# Substitutions in a minibinder against a Nocardia DUF4189 protein

The target was a DUF4189 domain-containing protein from Nocardia.

Target sequence: MSFTGKAGVAVAALGLAAGSIFGAGTANAQSLHGAIAFSEENWTYESSFDWPSFEEAKDRALTRCGYDDCEVMVSWANGCGALVWNDQGWVAAASGPNRSEAVRKAIDKLSQGVPVAQLANFGSSDLSGTKVVEVVCTSNAN

Starting minibinder sequence: GVRYVNGLWEFEAKYGDDFVVVYESDDRYYAFATNSYLLSFSSLKEALEYFEEQYRKGNLSPAGRIAYLELKEYYESQ

Modelled complex:
């Protein structure tokens, strides 16, 4: 049974579908969600984790981030999100089942965002100056 | 501890909310912690030598010291 304050409109309808089976028989299958939001103008980020839905996780991260230009960079279920950036001002985020996978994917996105001229100067695998800014995992991440 | 994910080697050590990860990608090894620069190594041996140097200098966090000791034990068991 979800809490009445958040699900008052839908709880009666959702309670029939989700209540006993969803809560009792799927305890380990219950999705936990996270998100990372970032403000380019303020160069700041905030995160959320262990929320019951994508929308709640995203809304929480945006609320914590607190600026008009905050954007959700990544949201995920049952795993980890990572935020990375480099010395050239590129920012990327990704998710994965664990910390290494989330970071690996975020790094891959950084290289996709590098200008063509910089790629020619550094080659395809230069990770110098890359910072792993944040890694956040849900409680049920492996 | 050490595990394989999709055939790729990875390692994680934790202490409280802190962690250290070392992972294999594209025949290289990478290391990171929260809010750290990504470190790159050509081999696990090179990574271990880096951790050993930092351990001797007293530059490792509690999670970093655990990572060094566990990686050393793993490496010597190979």
């Amino acid at each position: 049974m979800s809490f009445t304050g958040k699900a008052g409109v839908a709880v009666a309808a959702l309670g029939l579908a989700a209540g006993s089976i969803f809560g009792a028989g799927t305890a380990n299958a219950q999705s936990l969600h996270g998100a990372i939001a970032f403000s380019e103008e303020n160069w700041t980020y905030e995160s959320s984790f262990d929320w019951p839905s994508f929308e709640e996780a995203k809304d929480r991260a945006l609320t914590r981030c607190g600026y008009d230009d905050c954007e959700v960079m990544v949201s995920w279920a049952n795993g980890c999100g990572a935020l990375v950036w480099n010395d050239q001002g590129w920012v990327a985020a990704a998710s994965g089942p664990n910390r290494s996978e989330a970071v690996r994917k975020a790094i891959d996105k950084l290289s996709q965002g590098v200008p063509v001229a910089q790629l020619a100067n550094f080659g395809s695998s230069d990770l110098s100056g890359t910072k792993v800014v944040e890694v956040v995992c849900t409680s049920n991440a492996n | 501890g050490v595990r394989y994910v999709n055939g790729l080697w990875e390692f994680e050590a934790k202490y409280g909310d802190d962690f250290v990860v070392v992972y294999e990608s594209d025949d290289r090894y990478y290391a990171f912690a929260t809010n750290s620069y990504l470190l790159s190594f050509s081999s696990l041996k090179e990574a271990l030598e880096y951790f050993e140097e930092q351990y001797r200098k007293g530059n490792l966090s509690p999670a970093g010291r655990i990572a060094y000791l566990e990686l050393k034990e793993y490496y010597e068991s190979q």

All structures and changes in binding described here were predicted by computation, and none was measured.

## Strands 1 and 5 of the binder

In round 1, V5L increased predicted affinity and was carried forward. The valine, on binder strand 1, had rested against target E101, whereas the longer leucine only grazed target N98. So light a contact did not readily explain the gain.

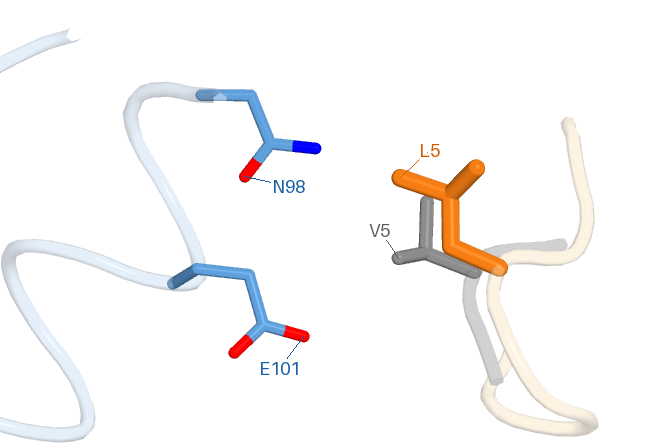
V5L with target N98 and E101, showing the old side chain in gray, the new one in orange and target residues in blue. Dashes in these pictures mark polar contacts in a single prediction; a bond that most other predictions lack is treated as absent in the text.

Round 2 tested Y37F, which underperformed the incumbent in silico and was dropped. On strand 5, the tyrosine had lain against target G129 and K131, but phenylalanine kept only the K131 contact. The two side chains differ by a hydroxyl, which may have helped the ring fit against the target loop at G129.

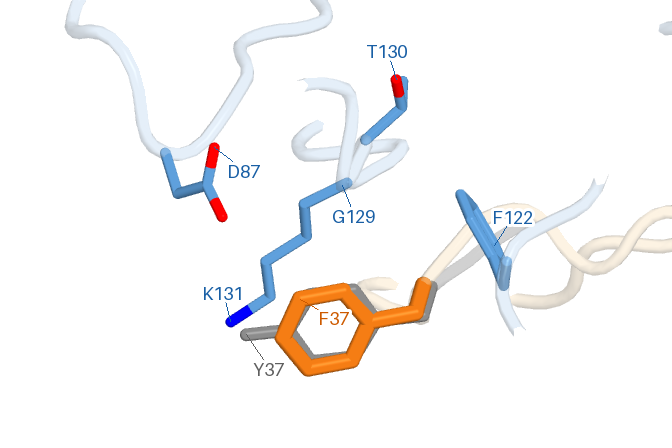
Y37F with target D87, F122, G129, T130 and K131.

## The sheet facing the target helix

F32L, in round 3, was predicted to weaken binding greatly and was rejected. From strand 4, the phenylalanine had reached R99, S100 and V103 on the target helix and V132 on a target strand. Leucine touched only V103. Elsewhere, binder V21 lost contact with target S100, while binder Y37 gained one with target T130. The smaller, branched side chain probably could not cover the surface spanned by the flat ring.

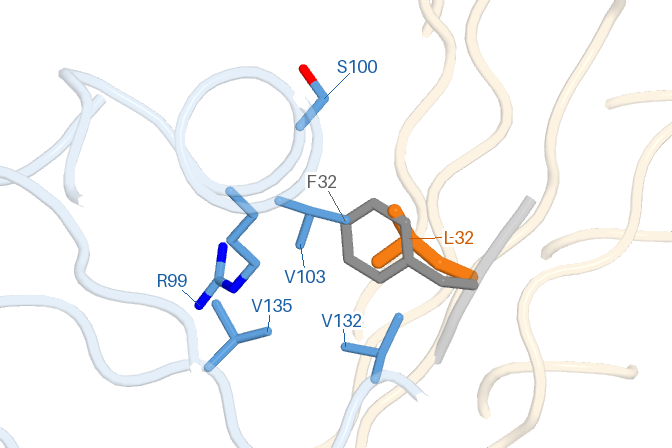
F32L with target R99, S100, V103, V132 and V135.

Round 4 tried F32Y, and the predicted effect was strongly negative. The variant could not be placed reliably on the target, so its contacts were uncertain. One possibility is that the closely packed, partly hydrophobic site offered neither room nor a hydrogen-bond partner for an added hydroxyl. F32 was retained.

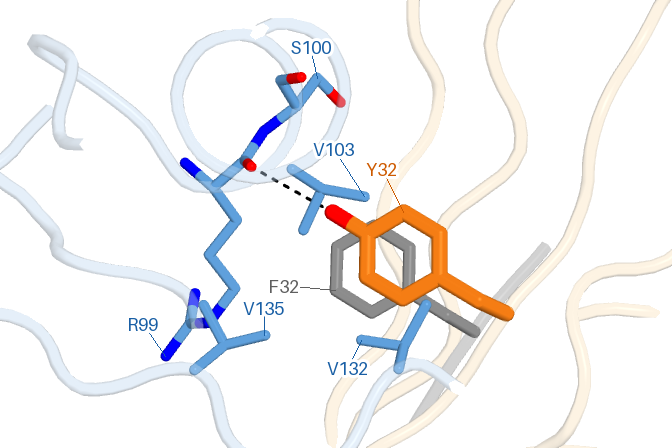
F32Y with target R99, S100, V103, V132 and V135.

In round 5, S25E left predicted affinity essentially unchanged and was not adopted. Serine and glutamate at this strand 3 position both merely brushed target R104. Although glutamate can pair with arginine, no salt bridge formed, suggesting that the position was too peripheral for the charge to help.

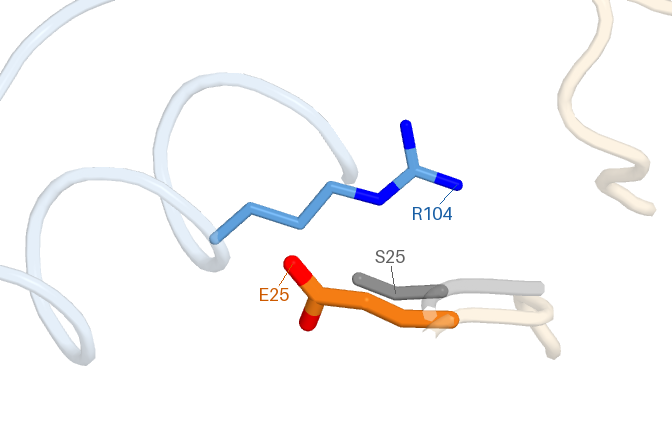
S25E with target R104.

The round 6 substitution, K14E, performed on a par with the incumbent in silico, and lysine stayed. On strand 2, K14 had held a positive charge near target R99, and glutamate turned that pairing into a salt bridge. Binder V21 meanwhile lost its contact with target S100. The new ion pair may have added little because water screened it, or because binder E12 already paired with the same arginine.

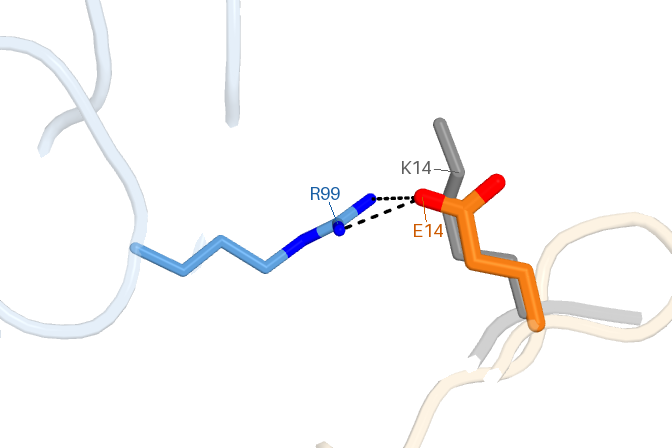
K14E with target R99.

Round 7 introduced F19Y, whose predicted effect was neutral, and it was not kept. Either ring on strand 3 sat against target R99 and V135, so the hydroxyl appeared to be tolerated here, unlike at position 32. A backbone hydrogen bond between binder N35 and target V132 disappeared without an evident net cost.

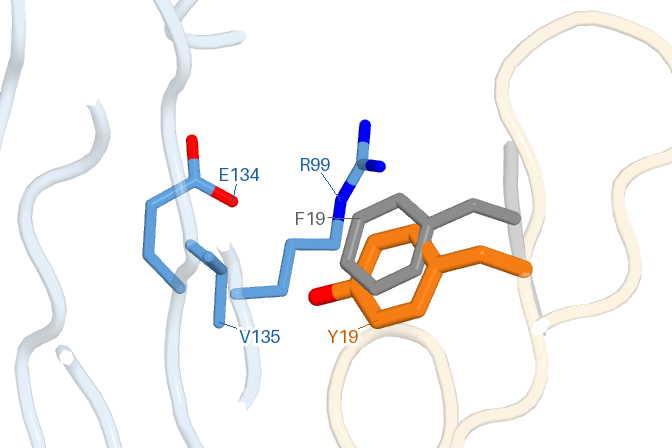
F19Y with target R99, E134 and V135.

## The loop before strand 5, and strand 3

In round 8, T34Q was predicted to strengthen binding, and it joined V5L in the incumbent. The short threonine in this binder loop had scarcely reached target V132 and E134. Glutamine lay along E134 and formed hydrogen bonds with that residue and with the backbone of target V135. Its extra length probably brought an amide, able both to donate and to accept hydrogen bonds, within range of polar groups that threonine had left unused.

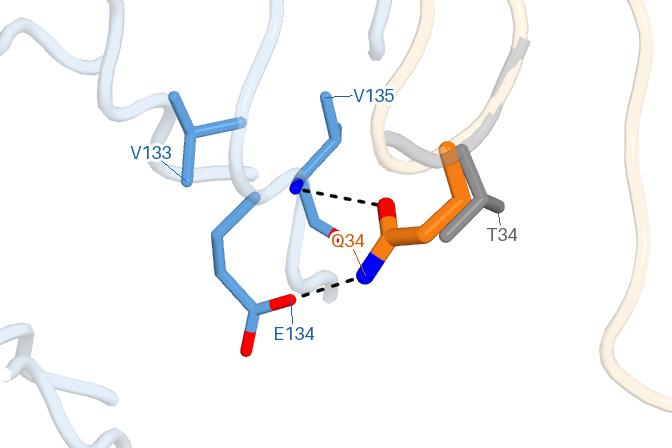
T34Q with target V133, E134 and V135.

Y23Q, in round 9, made the design far less likely to bind, by the model, and was discarded. The strand 3 tyrosine had leaned on S100 and R104 of the target helix. With glutamine, no dependable arrangement of the complex emerged. The broad aromatic face may have provided support that a narrow, flexible polar side chain could not.

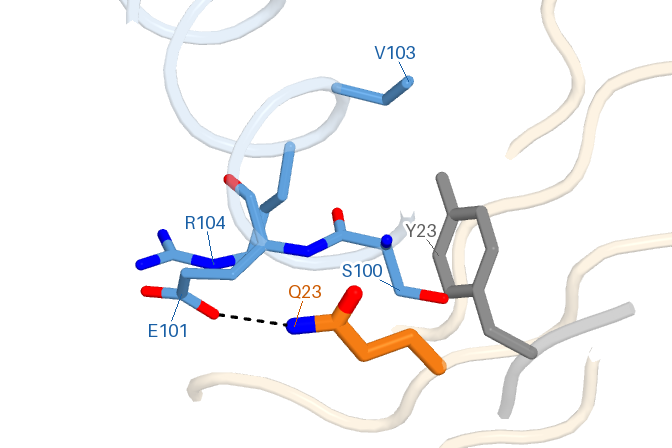
Y23Q with target S100, E101, V103 and R104.

Round 10 tested V21Y, and predicted affinity decreased sharply. Tyrosine on strand 3 contacted target R99 and S100, as valine had, but the residues around it suffered: binder E12 and F32 no longer packed against R99, and binder Y23 lost S100. The bulky ring seemed to crowd its neighbors away from the target helix. Valine remained in place.

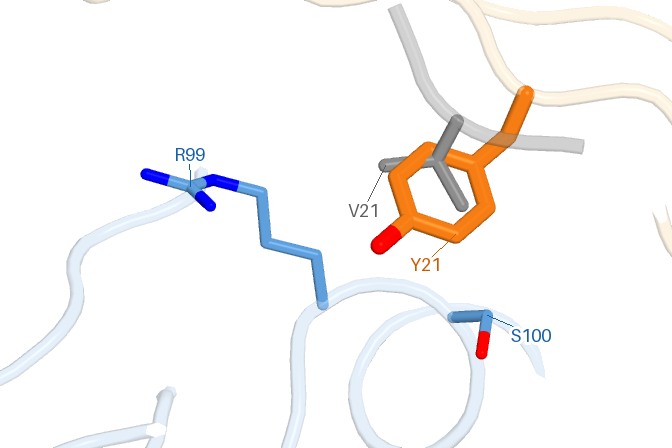
V21Y with target R99 and S100.

## Around the paired strands and target R99

In round 11, N35W underperformed in silico and was set aside. The strand 5 asparagine had made a hydrogen bond to target K131, while its backbone paired with target V132 and V133. Tryptophan packed against target W85, K131 and V133 and kept the backbone bond to V132, but lost the hydrogen bonds to K131 and V133. The added packing apparently did not make up for those polar interactions.

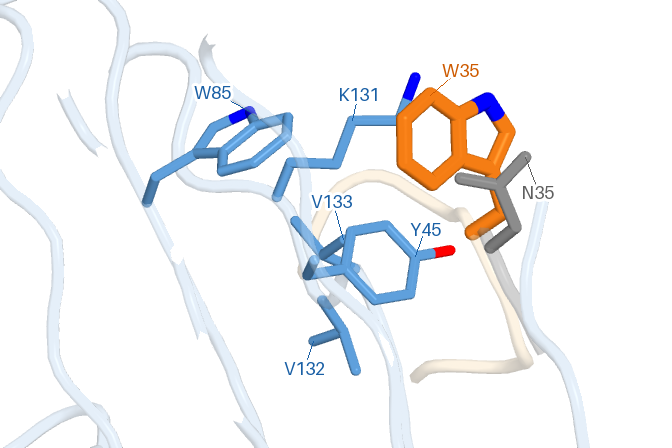
N35W with target Y45, W85, K131, V132 and V133.

K14W, in round 12, left the design about as likely to bind, by the model, and was not carried forward. Tryptophan removed the like charge beside target R99 and lay against the arginine instead. However, binder E12 lost its packing with R99, and binder V21 lost target S100. With lysine, glutamate and tryptophan all faring alike, position 14 seemed to have little net influence.

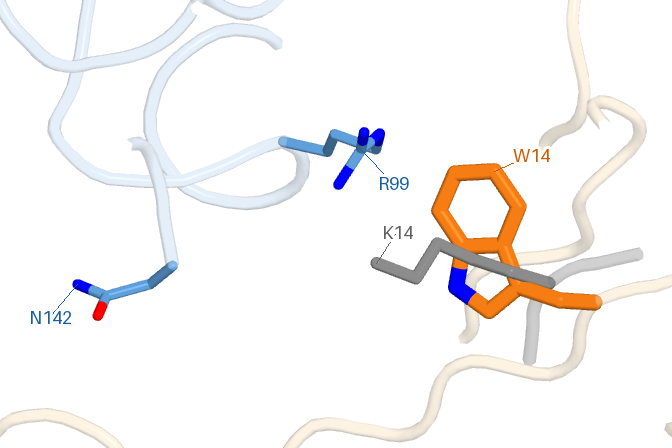
K14W with target R99 and N142.

Round 13 brought S36T, with no appreciable change in predicted affinity, so serine stayed. Both residues made the same backbone hydrogen bond from strand 5 to target V132. Because that bond belongs to the main chain, an extra methyl group on the side chain presumably mattered little.

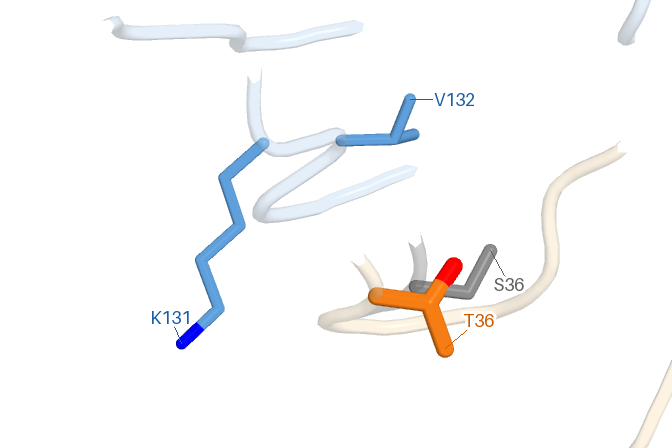
S36T with target K131 and V132.

For Q34Y, in round 14, the predicted effect was large and negative. Tyrosine still packed against target E134 and found a hydrogen bond to target Y45, but it gave up the glutamine's bonds to E134 and the V135 backbone. The adjacent binder N35 also lost its backbone bond to target V133. This suggested that the loop needed the particular geometry of the amide as well as reach, and Q34 was kept.

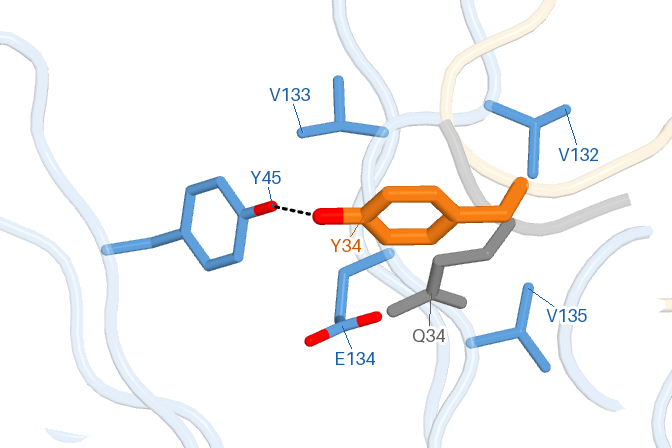
Q34Y with target Y45, V132, V133, E134 and V135.

In round 15, N35L was predicted to weaken binding severely and was rejected. Leucine packed against target V133 and preserved the backbone bond to V132, but the hydrogen bonds to K131 and the V133 backbone were gone. Farther away, binder Y30 lost contact with target L127, and binder L5 settled against target N98. Both hydrophobic replacements of N35 thus forfeited the same bonds, a plausible shared cause. Tryptophan's broader packing may have cushioned its loss.

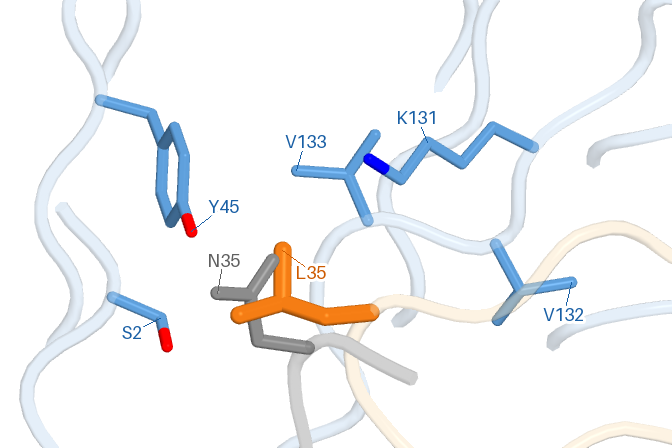
N35L with target S2, Y45, K131, V132 and V133.

## The start of the target helix

Round 16 tested E10N, which outperformed the incumbent in silico and was adopted. The strand 2 glutamate had formed hydrogen bonds with target N98 and S100. Asparagine kept only the bond to S100, and binder L5 now packed against N98. A shorter, uncharged side chain may have allowed a closer fit or been easier to withdraw from water, although the contacts alone did not settle the reason.

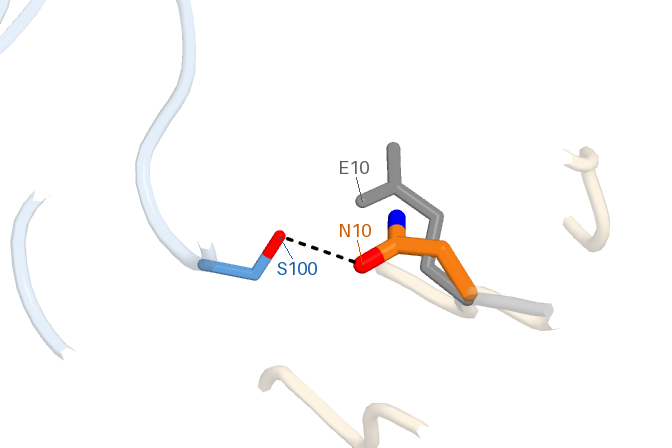
E10N with target S100, the old binder superimposed on the new pose.

## The interface as a whole

The best design combined V5L, T34Q and E10N. By the model, it was far more likely to bind than the starting design, and its interface was predicted with confidence.

Final minibinder sequence: GVRYLNGLWNFEAKYGDDFVVVYESDDRYYAFAQNSYLLSFSSLKEALEYFEEQYRKGNLSPAGRIAYLELKEYYESQ

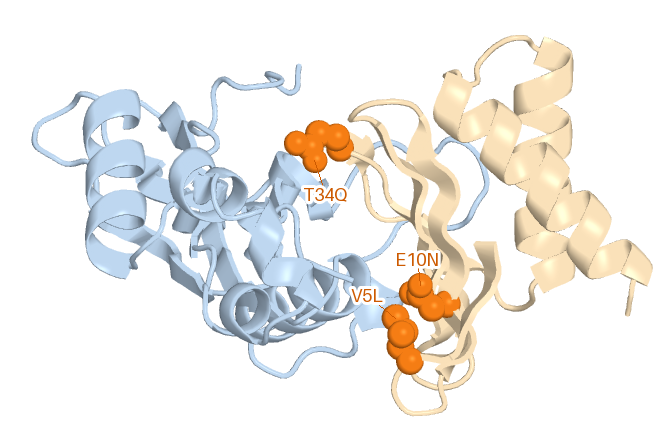
The whole final complex, with the target in pale blue, the binder in pale orange and side chains that differ from the start as orange spheres.

The predictions favored a binder that packed closely against the target helix and paired with the nearby target strand. Against the helix, they favored phenylalanine at binder position 32, tyrosine at 23 and a compact valine at 21. Position 19 accepted either phenylalanine or tyrosine. Along the target strand, the backbones of binder N35, S36 and L38 supplied the pairing, supported by a long amide at 34, a short amide at 35 and tyrosine at 37. Near target N98 and S100, leucine at binder position 5 and a neutral asparagine at 10 were preferred. Binder R3, E12 and L38 also made contacts but were never varied.

Substitutions at binder positions 14, 25 and 36 made little predicted difference, even when one created a salt bridge. The changes to avoid, by these predictions, were shrinking or hydroxylating F32, removing the ring at 23, adding bulk at 21, dropping the hydroxyl at 37, and trading the amides at 34 and 35 for aromatic or hydrophobic side chains.